The target is a HicA family toxin of an addiction module from Micrococcaceae: MKTTKTKEVTKFLTAQGWSVIRSQGPHDVWAPPDGSKVFALPRHKETSPGIIRQLSKIFPQIPRSWK

The starting design is a helical minibinder of 94 residues: SSEEEEEEELIEEAEELLDKIGDLLGELLKSGGVDESIINTFLELSAKYEKLAAKVENGEISDEEVEDLKELVKQFKSFAADLEKEIEKRKKKQ

Predicted complex (target, then binder):
């Protein structure tokens, strides 16, 4: 997994129907419309490979360029 | 090496627990909401994971930081257990 621009991650999450349900400190908490899960996304300009790996467990089809 | 295997196993365990915590928090949100203190704890633990995971991935983790990672896994387990107990309490209060 590669370091990815956070704007790409937020675009992807929004396209999946997810939204920010809480913002606290340097993090946003994202969730789907049905509230089945929450996910913490730091507001850094770049998203670390560890976070991309967590996203790959939630979404089977993350962009190939993130891998 | 056995040291690199331990670090990778700790990271995998932390990631599994973090994924489980995300599911548990989702369940709590649907059943009555989640206090700010619970969200703060989730975000604090997530931030600690991100920093330590980056160091493992870069091969820059110190022995002291490996101990921090072991402690973080314990904190994840304790947090998940607390969330499970809260979920069970809510199911019994009907």
């Amino acid at each position: 997994m590669k370091t990815t621009k956070t704007k790409e991650v937020t675009k992807f999450l929004t396209a999946q129907g997810w939204s920010v349900i809480r913002s606290q400190g340097p993090h946003d908490v994202w969730a789907p419309p049905d509230g089945s899960k929450v996910f913490a996304l730091p507001r850094h300009k770049e998203t670390s490979p560890g976070i991309i790996r967590q996203l790959s467990k939630i979404f089977p089809q993350i962009p190939r360029s993130w891998k | 090496s056995s040291e690199e295997e331990e670090e990778e196993e700790l990271i995998e365990e932390a990631e599994e627990l973090l994924d489980k915590i995300g599911d548990l928090l989702g369940e709590l949100l649907k059943s009555g909401g989640v206090d700010e203190s619970i969200i703060n704890t989730f975000l604090e633990l997530s931030a600690k994971y991100e920093k330590l995971a980056a160091k493992v991935e870069n091969g820059e983790i110190s022995d002291e930081e490996v101990e921090d990672l072991k402690e973080l896994v314990k904190q994840f387990k304790s947090f998940a257990a607390d969330l499970e107990k809260e979920i069970e309490k809510r199911k019994k209060k009907q």

The site spans the target's strands, including Q24, H27 and A40, a loop carrying G35, K37 and V38, and a helix bearing I51, R53, Q54 and K57. The binder meets it with its first two helices. All structures and binding outcomes here are computed, not measured. Mutations are always in the binder, and the starting design is the first running best.

What happens with L to Y at position 18, E to R at 27 and L to I at 29, all in the first helix? Predicted affinity decreases. Y18 keeps leucine's contact with target Q54, adds packing on target F39 and hydrogen-bonds to the backbone of target A40. The other two positions remain peripheral. The added contacts do not explain the loss.

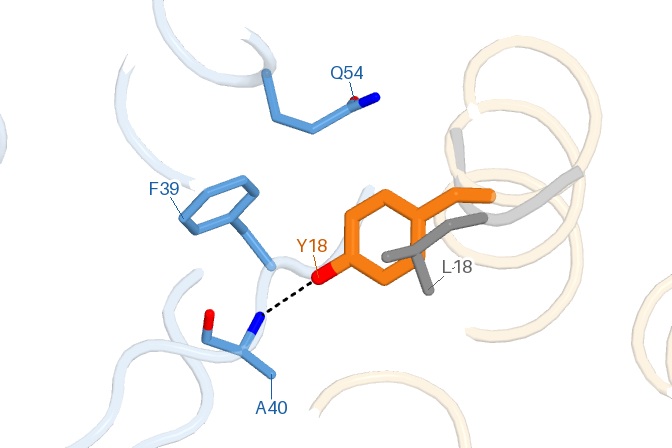
L to Y at position 18, with the old side chain gray, the new one orange and target F39, A40 and Q54 blue. The close-ups each come from a single predicted structure, whose polar contacts are dashed; some don't hold up in repeat predictions, and the text doesn't count them.

How does D to E at position 19, in the first helix, fare? It underperforms in silico. D19 makes a salt bridge and a backbone hydrogen bond with target K37, whereas E19 only grazes target K57. Since the charge is unchanged, side-chain length probably matters here.

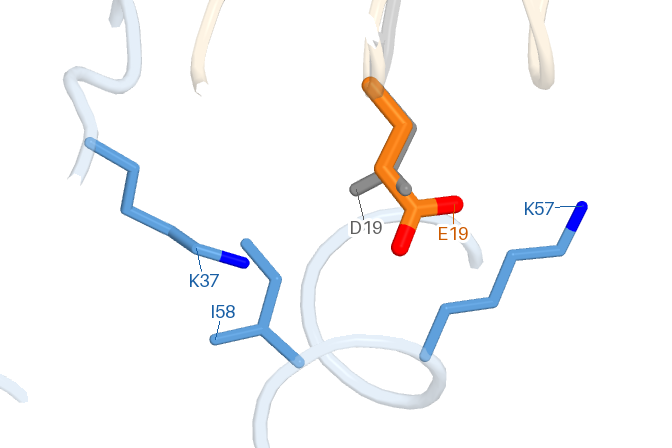
D to E at position 19, with target K37, K57 and I58.

What about L to W at position 18, K to R at 30 and A to Q at 47? The variant is a poorer predicted binder. W18 rests on target Q54 as leucine does, R30 adds a hydrogen bond to the backbone of target G35, and position 47 still skims target H27. Tryptophan may be too bulky, but the contacts show no clear cause.

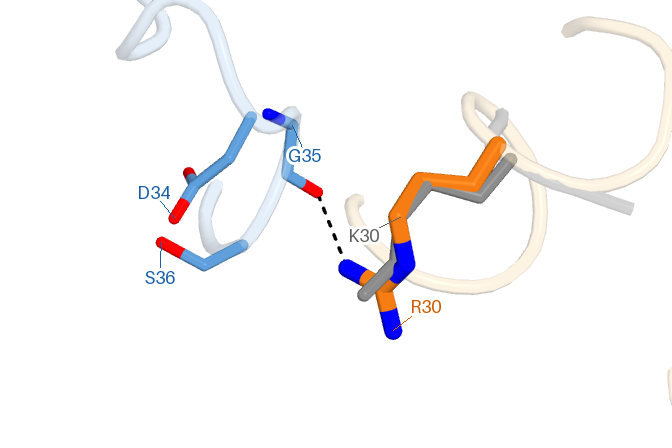
K to R at position 30, with target D34, G35 and S36.

What follows from N to S at position 40, E to L at 50 and E to Y at 57, along the second helix? Predicted affinity falls sharply, and the binder cannot be placed reliably. In the running best, N40 is peripheral, E50 lies against target I51, and E57 pairs with target R53. Removing both acids beside a basic target helix is a plausible cause.

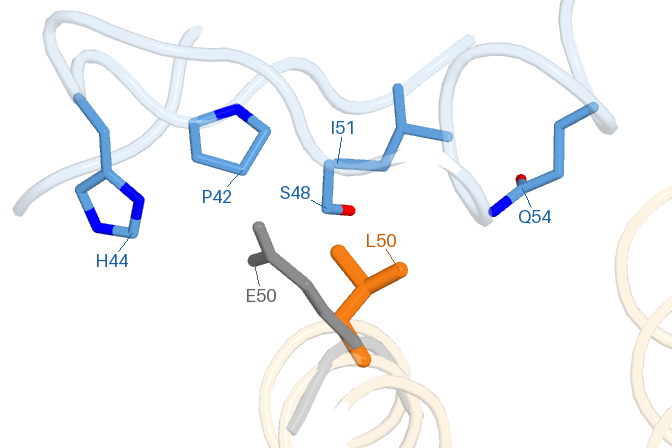
E to L at position 50, laid onto the earlier design's pose, with target S48, I51 and Q54.

How do E to W at position 15, D to P at 23 and E to V at 50 perform? They are expected to hurt badly, and no dependable pose emerges. The mutations remove E15's salt bridges to target R53 and K57, and D23's to target K37. Proline may also distort the first helix, so blame cannot be assigned to one change.

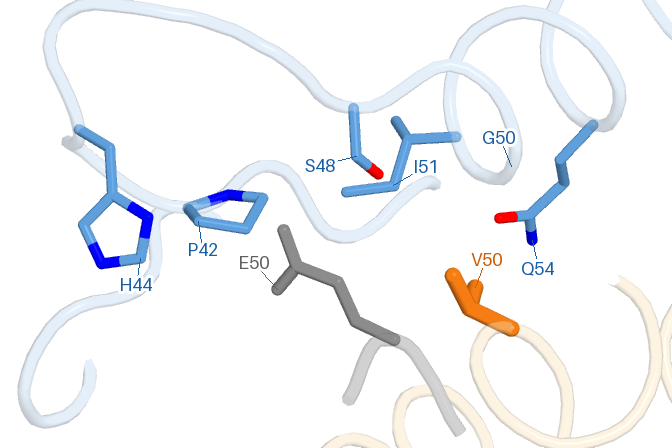
E to V at position 50, with target H44, S48 and I51.

What does E to D at position 57, in the second helix, do? Predicted affinity increases greatly, and this becomes the running best. The salt bridge to target R53 persists. Binder Y49 now packs against target G50 and hydrogen-bonds to its backbone, and binder D19 reaches target K57, though binder E36 loses its hydrogen bond to target Q24. The shorter acid may let the helices settle more favorably.

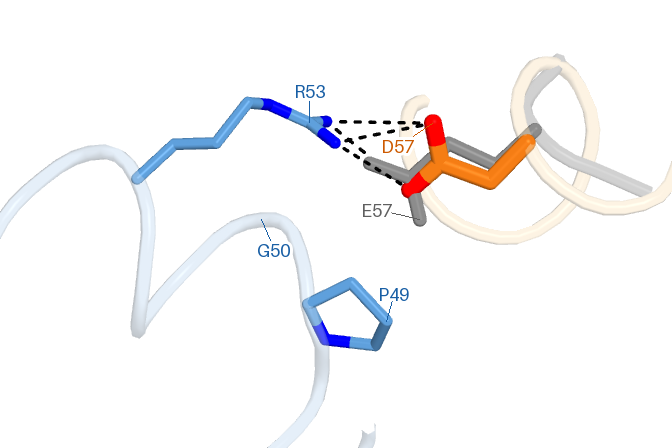
E to D at position 57, with target P49, G50 and R53.

And E to Y at position 15, in the first helix? It is a much poorer predicted binder. Tyrosine lies against target Q54 and K57, giving up the salt bridge to target R53. Binder E8 pairs with that arginine instead, but binder D19 and Y49 lose hydrogen bonds. E15 appears to anchor this part of the interface.

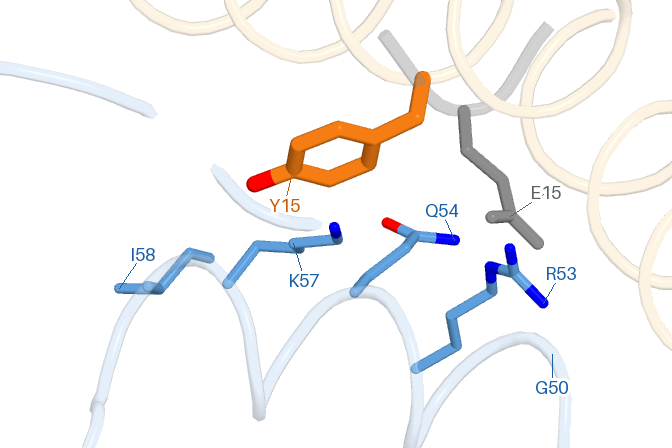
E to Y at position 15, with target R53, Q54 and K57.

What comes of K to R at position 30, I to V at 39 and N to K at 40? Predicted affinity is about the same, and the running best stays. R30 again bonds to the backbone of target G35, position 39 shifts from target Q24 to R22, and position 40 still only brushes target Q24. This edge seems tolerant of such changes.

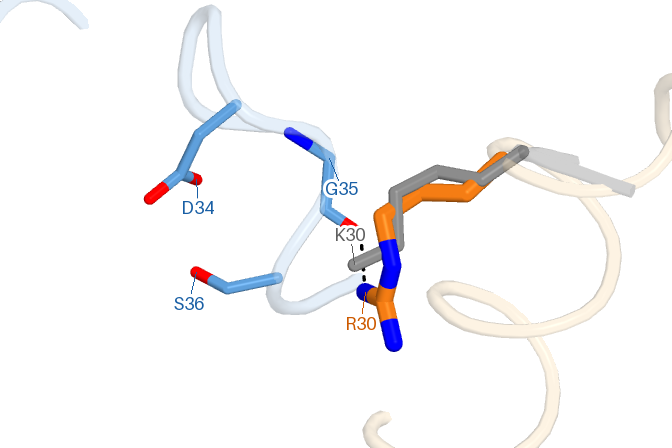
K to R at position 30, with target D34, G35 and S36.

How does the first helix take E to D at position 15, D to E at 19 and G to S at 26? The variant underperforms severely in silico, with no trustworthy pose. The acids that pair with target R53 and K37 keep their charge but change reach, and the mutation at 19 has already underperformed alone. Serine may also crowd the target loop beside binder G26.

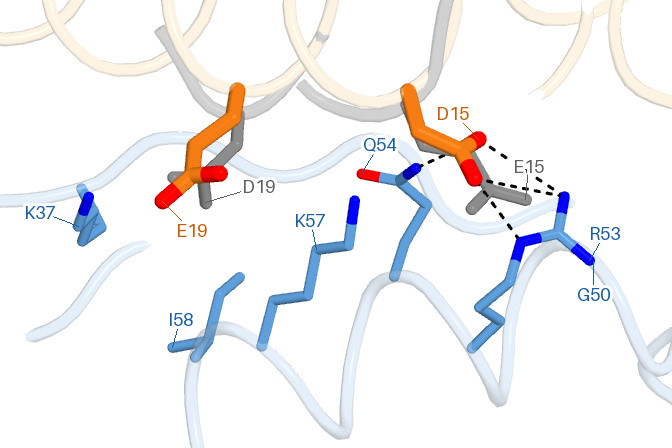
E to D at position 15 and D to E at 19, with target K37, R53 and K57.

What is the effect of E to Q at position 71, in the third helix? Predicted binding is essentially unchanged, and the mutation is not kept. Neither residue makes lasting contact with the target, so this charge probably matters little.

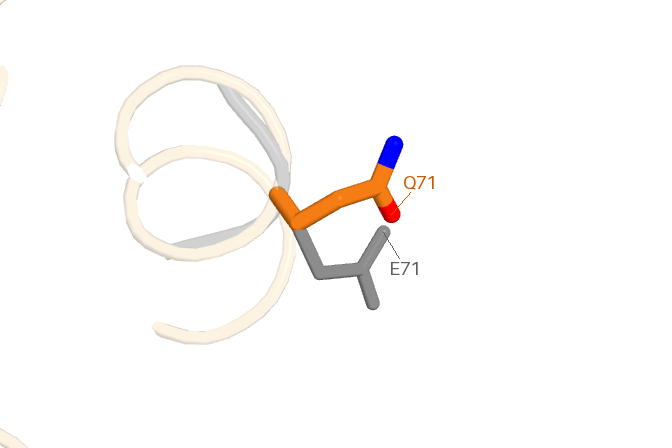
E to Q at position 71, with no target residue close enough to draw.

What does N to K at position 40 do alone? It performs on a par with the running best in silico and is set aside. Lysine, like asparagine, just grazes target Q24. New packing of binder L29 on target I21 and binder F42 on target F39 brings no evident benefit.

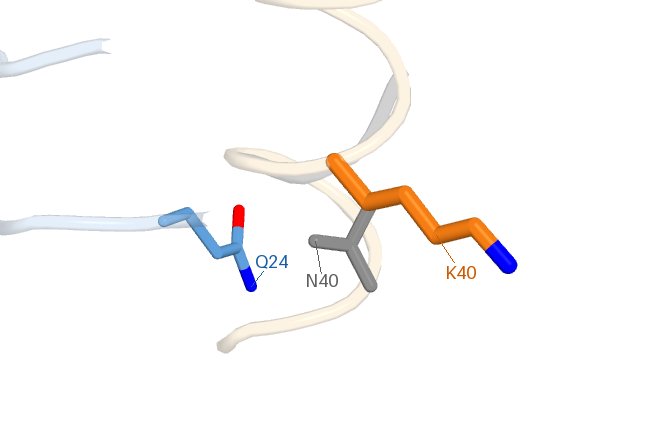
N to K at position 40, with target Q24.

What happens with G to E at position 22, K to R at 30 and N to R at 40? The set is expected to hurt. E22 keeps glycine's backbone hydrogen bond with target V38 and gains a salt bridge to target K37, but binder D19 loses its backbone hydrogen bond to that lysine. R30 bonds to target G35, and R40 stays peripheral. A side chain at 22 may disturb a close fit.

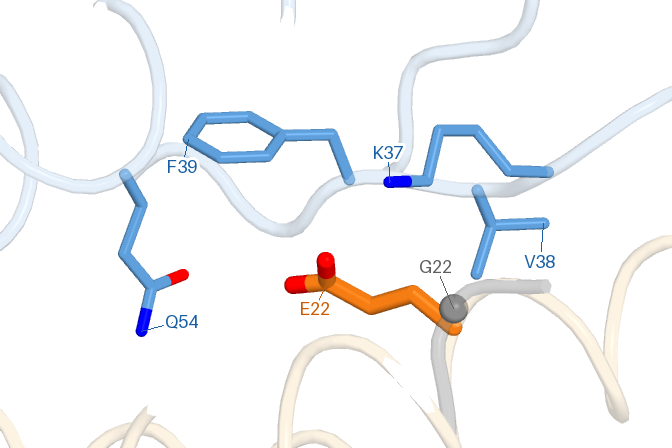
G to E at position 22, with target K37, V38 and F39.

How do E to L at position 36, A to S at 47 and E to V at 50 fare, in the second helix? Predicted affinity drops steeply. Positions 36 and 47 remain marginal, and V50 still rests on target I51, while binder D19 leaves target K57. These small shifts hardly explain the drop, although losing two acids could weaken attraction to a basic target.

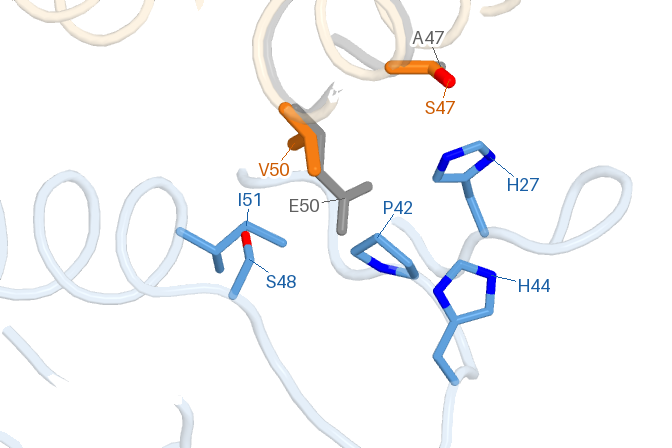
E to V at position 50 and A to S at 47, with target H27, S48 and I51.

What about L to H at position 18? It is a far poorer predicted binder. Histidine turns a light touch on target Q54 into a hydrogen bond, but binder Y49 loses target G50 and binder D19 loses target K57. The polar ring seems to gain its bond at the expense of the surrounding fit.

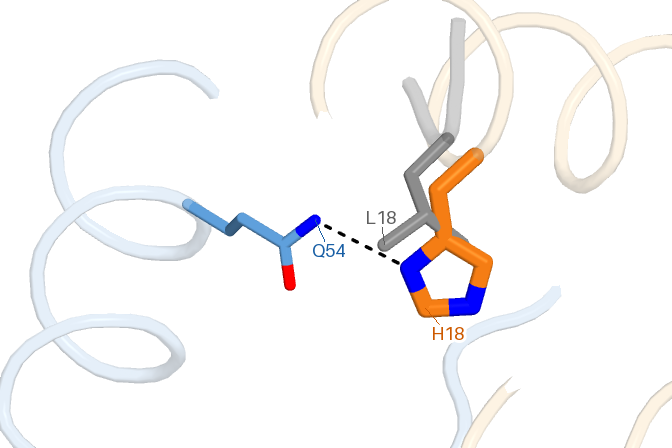
L to H at position 18, with target Q54.

What results from E to P at position 12, L to E at 18 and F to Y at 42? The variant underperforms by a wide margin in silico. P12 gives up a salt bridge to target K57 and may kink the first helix. E18 hydrogen-bonds to target Q54, and Y42 keeps its packing while bonding to the backbone of target A40. As with histidine at 18, binder Y49 and D19 lose their holds on the target helix.

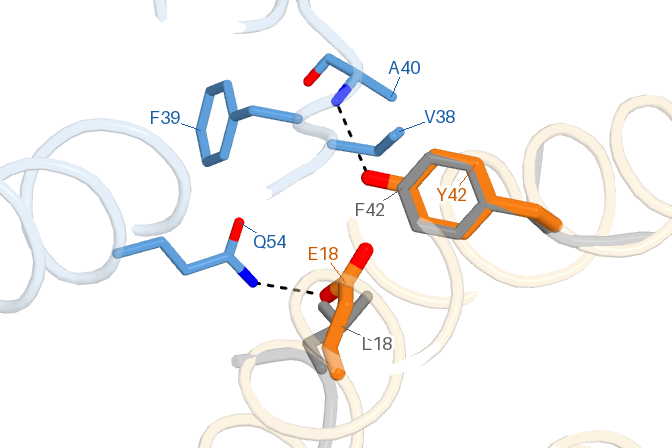
F to Y at position 42 and L to E at 18, with target V38, A40 and Q54.

How does the second helix take N to K at position 40, L to T at 43 and S to V at 46? The result is a better predicted binder, and all three mutations pass into the running best. K40 now packs on target Q24, and the smaller T43 keeps target Q24 and H27 while releasing V29. V46 sets a nonpolar side chain against target A40, which serine only skims. Since K40 alone is neutral, the gain probably involves 43, 46 or the combination.

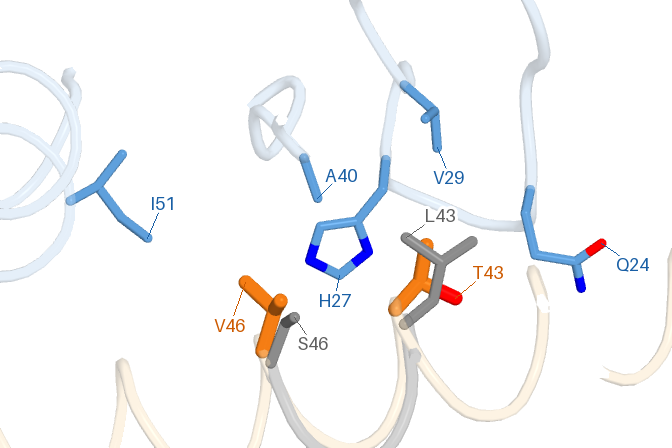
L to T at position 43 and S to V at 46, with target Q24, H27 and A40.

What does K to R at position 30 do by itself? Predicted affinity holds level, so lysine stays. Arginine keeps the packing on target G35 and adds a hydrogen bond to its backbone. At the interface's rim, such a bond may merely replace one with water.

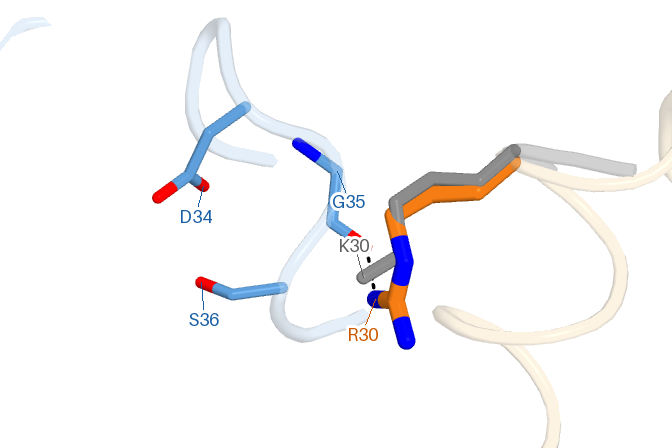
K to R at position 30, with target D34, G35 and S36.

What follows from D to Y at position 35, I to Q at 39 and E to V at 50? They are expected to hurt greatly, leaving the pose uncertain. In the running best, D35 is a peripheral loop residue, I39 covers target R22, Q24 and V29, and E50 hydrogen-bonds to target S48. Glutamine is less suited to that packing, and valine cannot make that bond, so either could contribute.

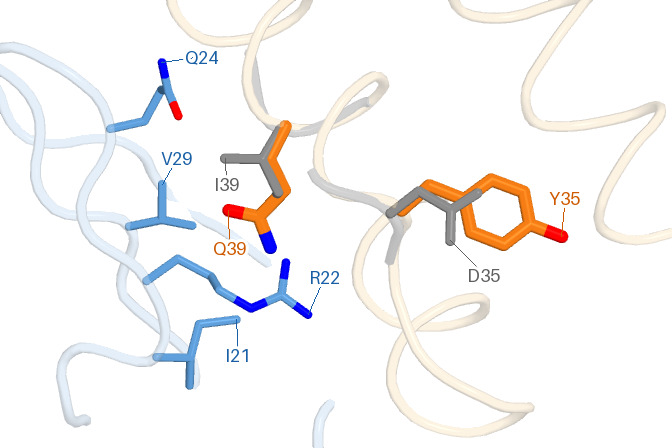
I to Q at position 39 and D to Y at 35, laid onto the earlier design's pose, with target R22, Q24 and V29.

How do L to Y at position 29, K to R at 30 and V to L at 34 compare? Predicted affinity barely moves, and none is kept. Y29 stays on target I21 and trades target V38 for A31 and G35, while R30 makes its usual bond. In the binder's loop, L34 covers target V38 but loses the backbone hydrogen bond to target R22. Gains and losses may cancel.

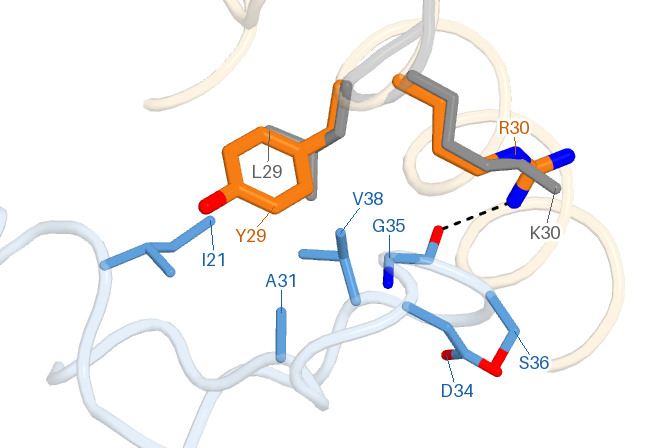
L to Y at position 29 and K to R at 30, with target I21, A31, G35 and V38.

The overall best carries N to K at position 40, L to T at 43, S to V at 46 and E to D at 57. It is a far better predicted binder than the start, with a confidently modelled interface: SSEEEEEEELIEEAEELLDKIGDLLGELLKSGGVDESIIKTFTELVAKYEKLAAKVDNGEISDEEVEDLKELVKQFKSFAADLEKEIEKRKKKQ

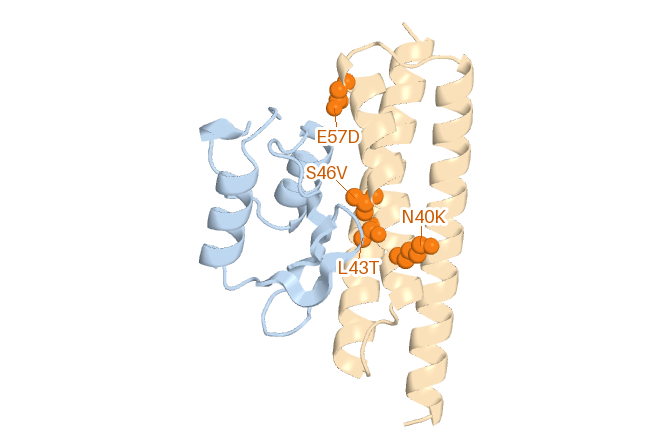
The final complex, with the target pale blue, the binder pale orange and side chains that differ from the start as orange spheres.

For this target, the predictions favor acids of suitable length facing its basic residues: binder E15 and D57 at target R53, and binder D19 and D23 at target K37. They also favor keeping binder E50 beside target S48 and I51, since every variant replacing it does far worse, though always with other mutations present.

Between these charges, the preferred design has close packing: binder L18 on target Q54, G22 against the backbone of target V38, and Y49 on target G50. Binder L25, I39, F42 and V46 cover the target's strands and neighboring V38 with nonpolar side chains, alongside the compact T43. The predictions tolerate some change at binder positions 29, 30, 34 and 40. They argue against aromatic or polar replacements at 18, a longer acid at 19, loss of the acid at 15 and, less certainly, a side chain at 22 or proline in the first helix. An extra hydrogen bond alone is no reason to expect tighter binding.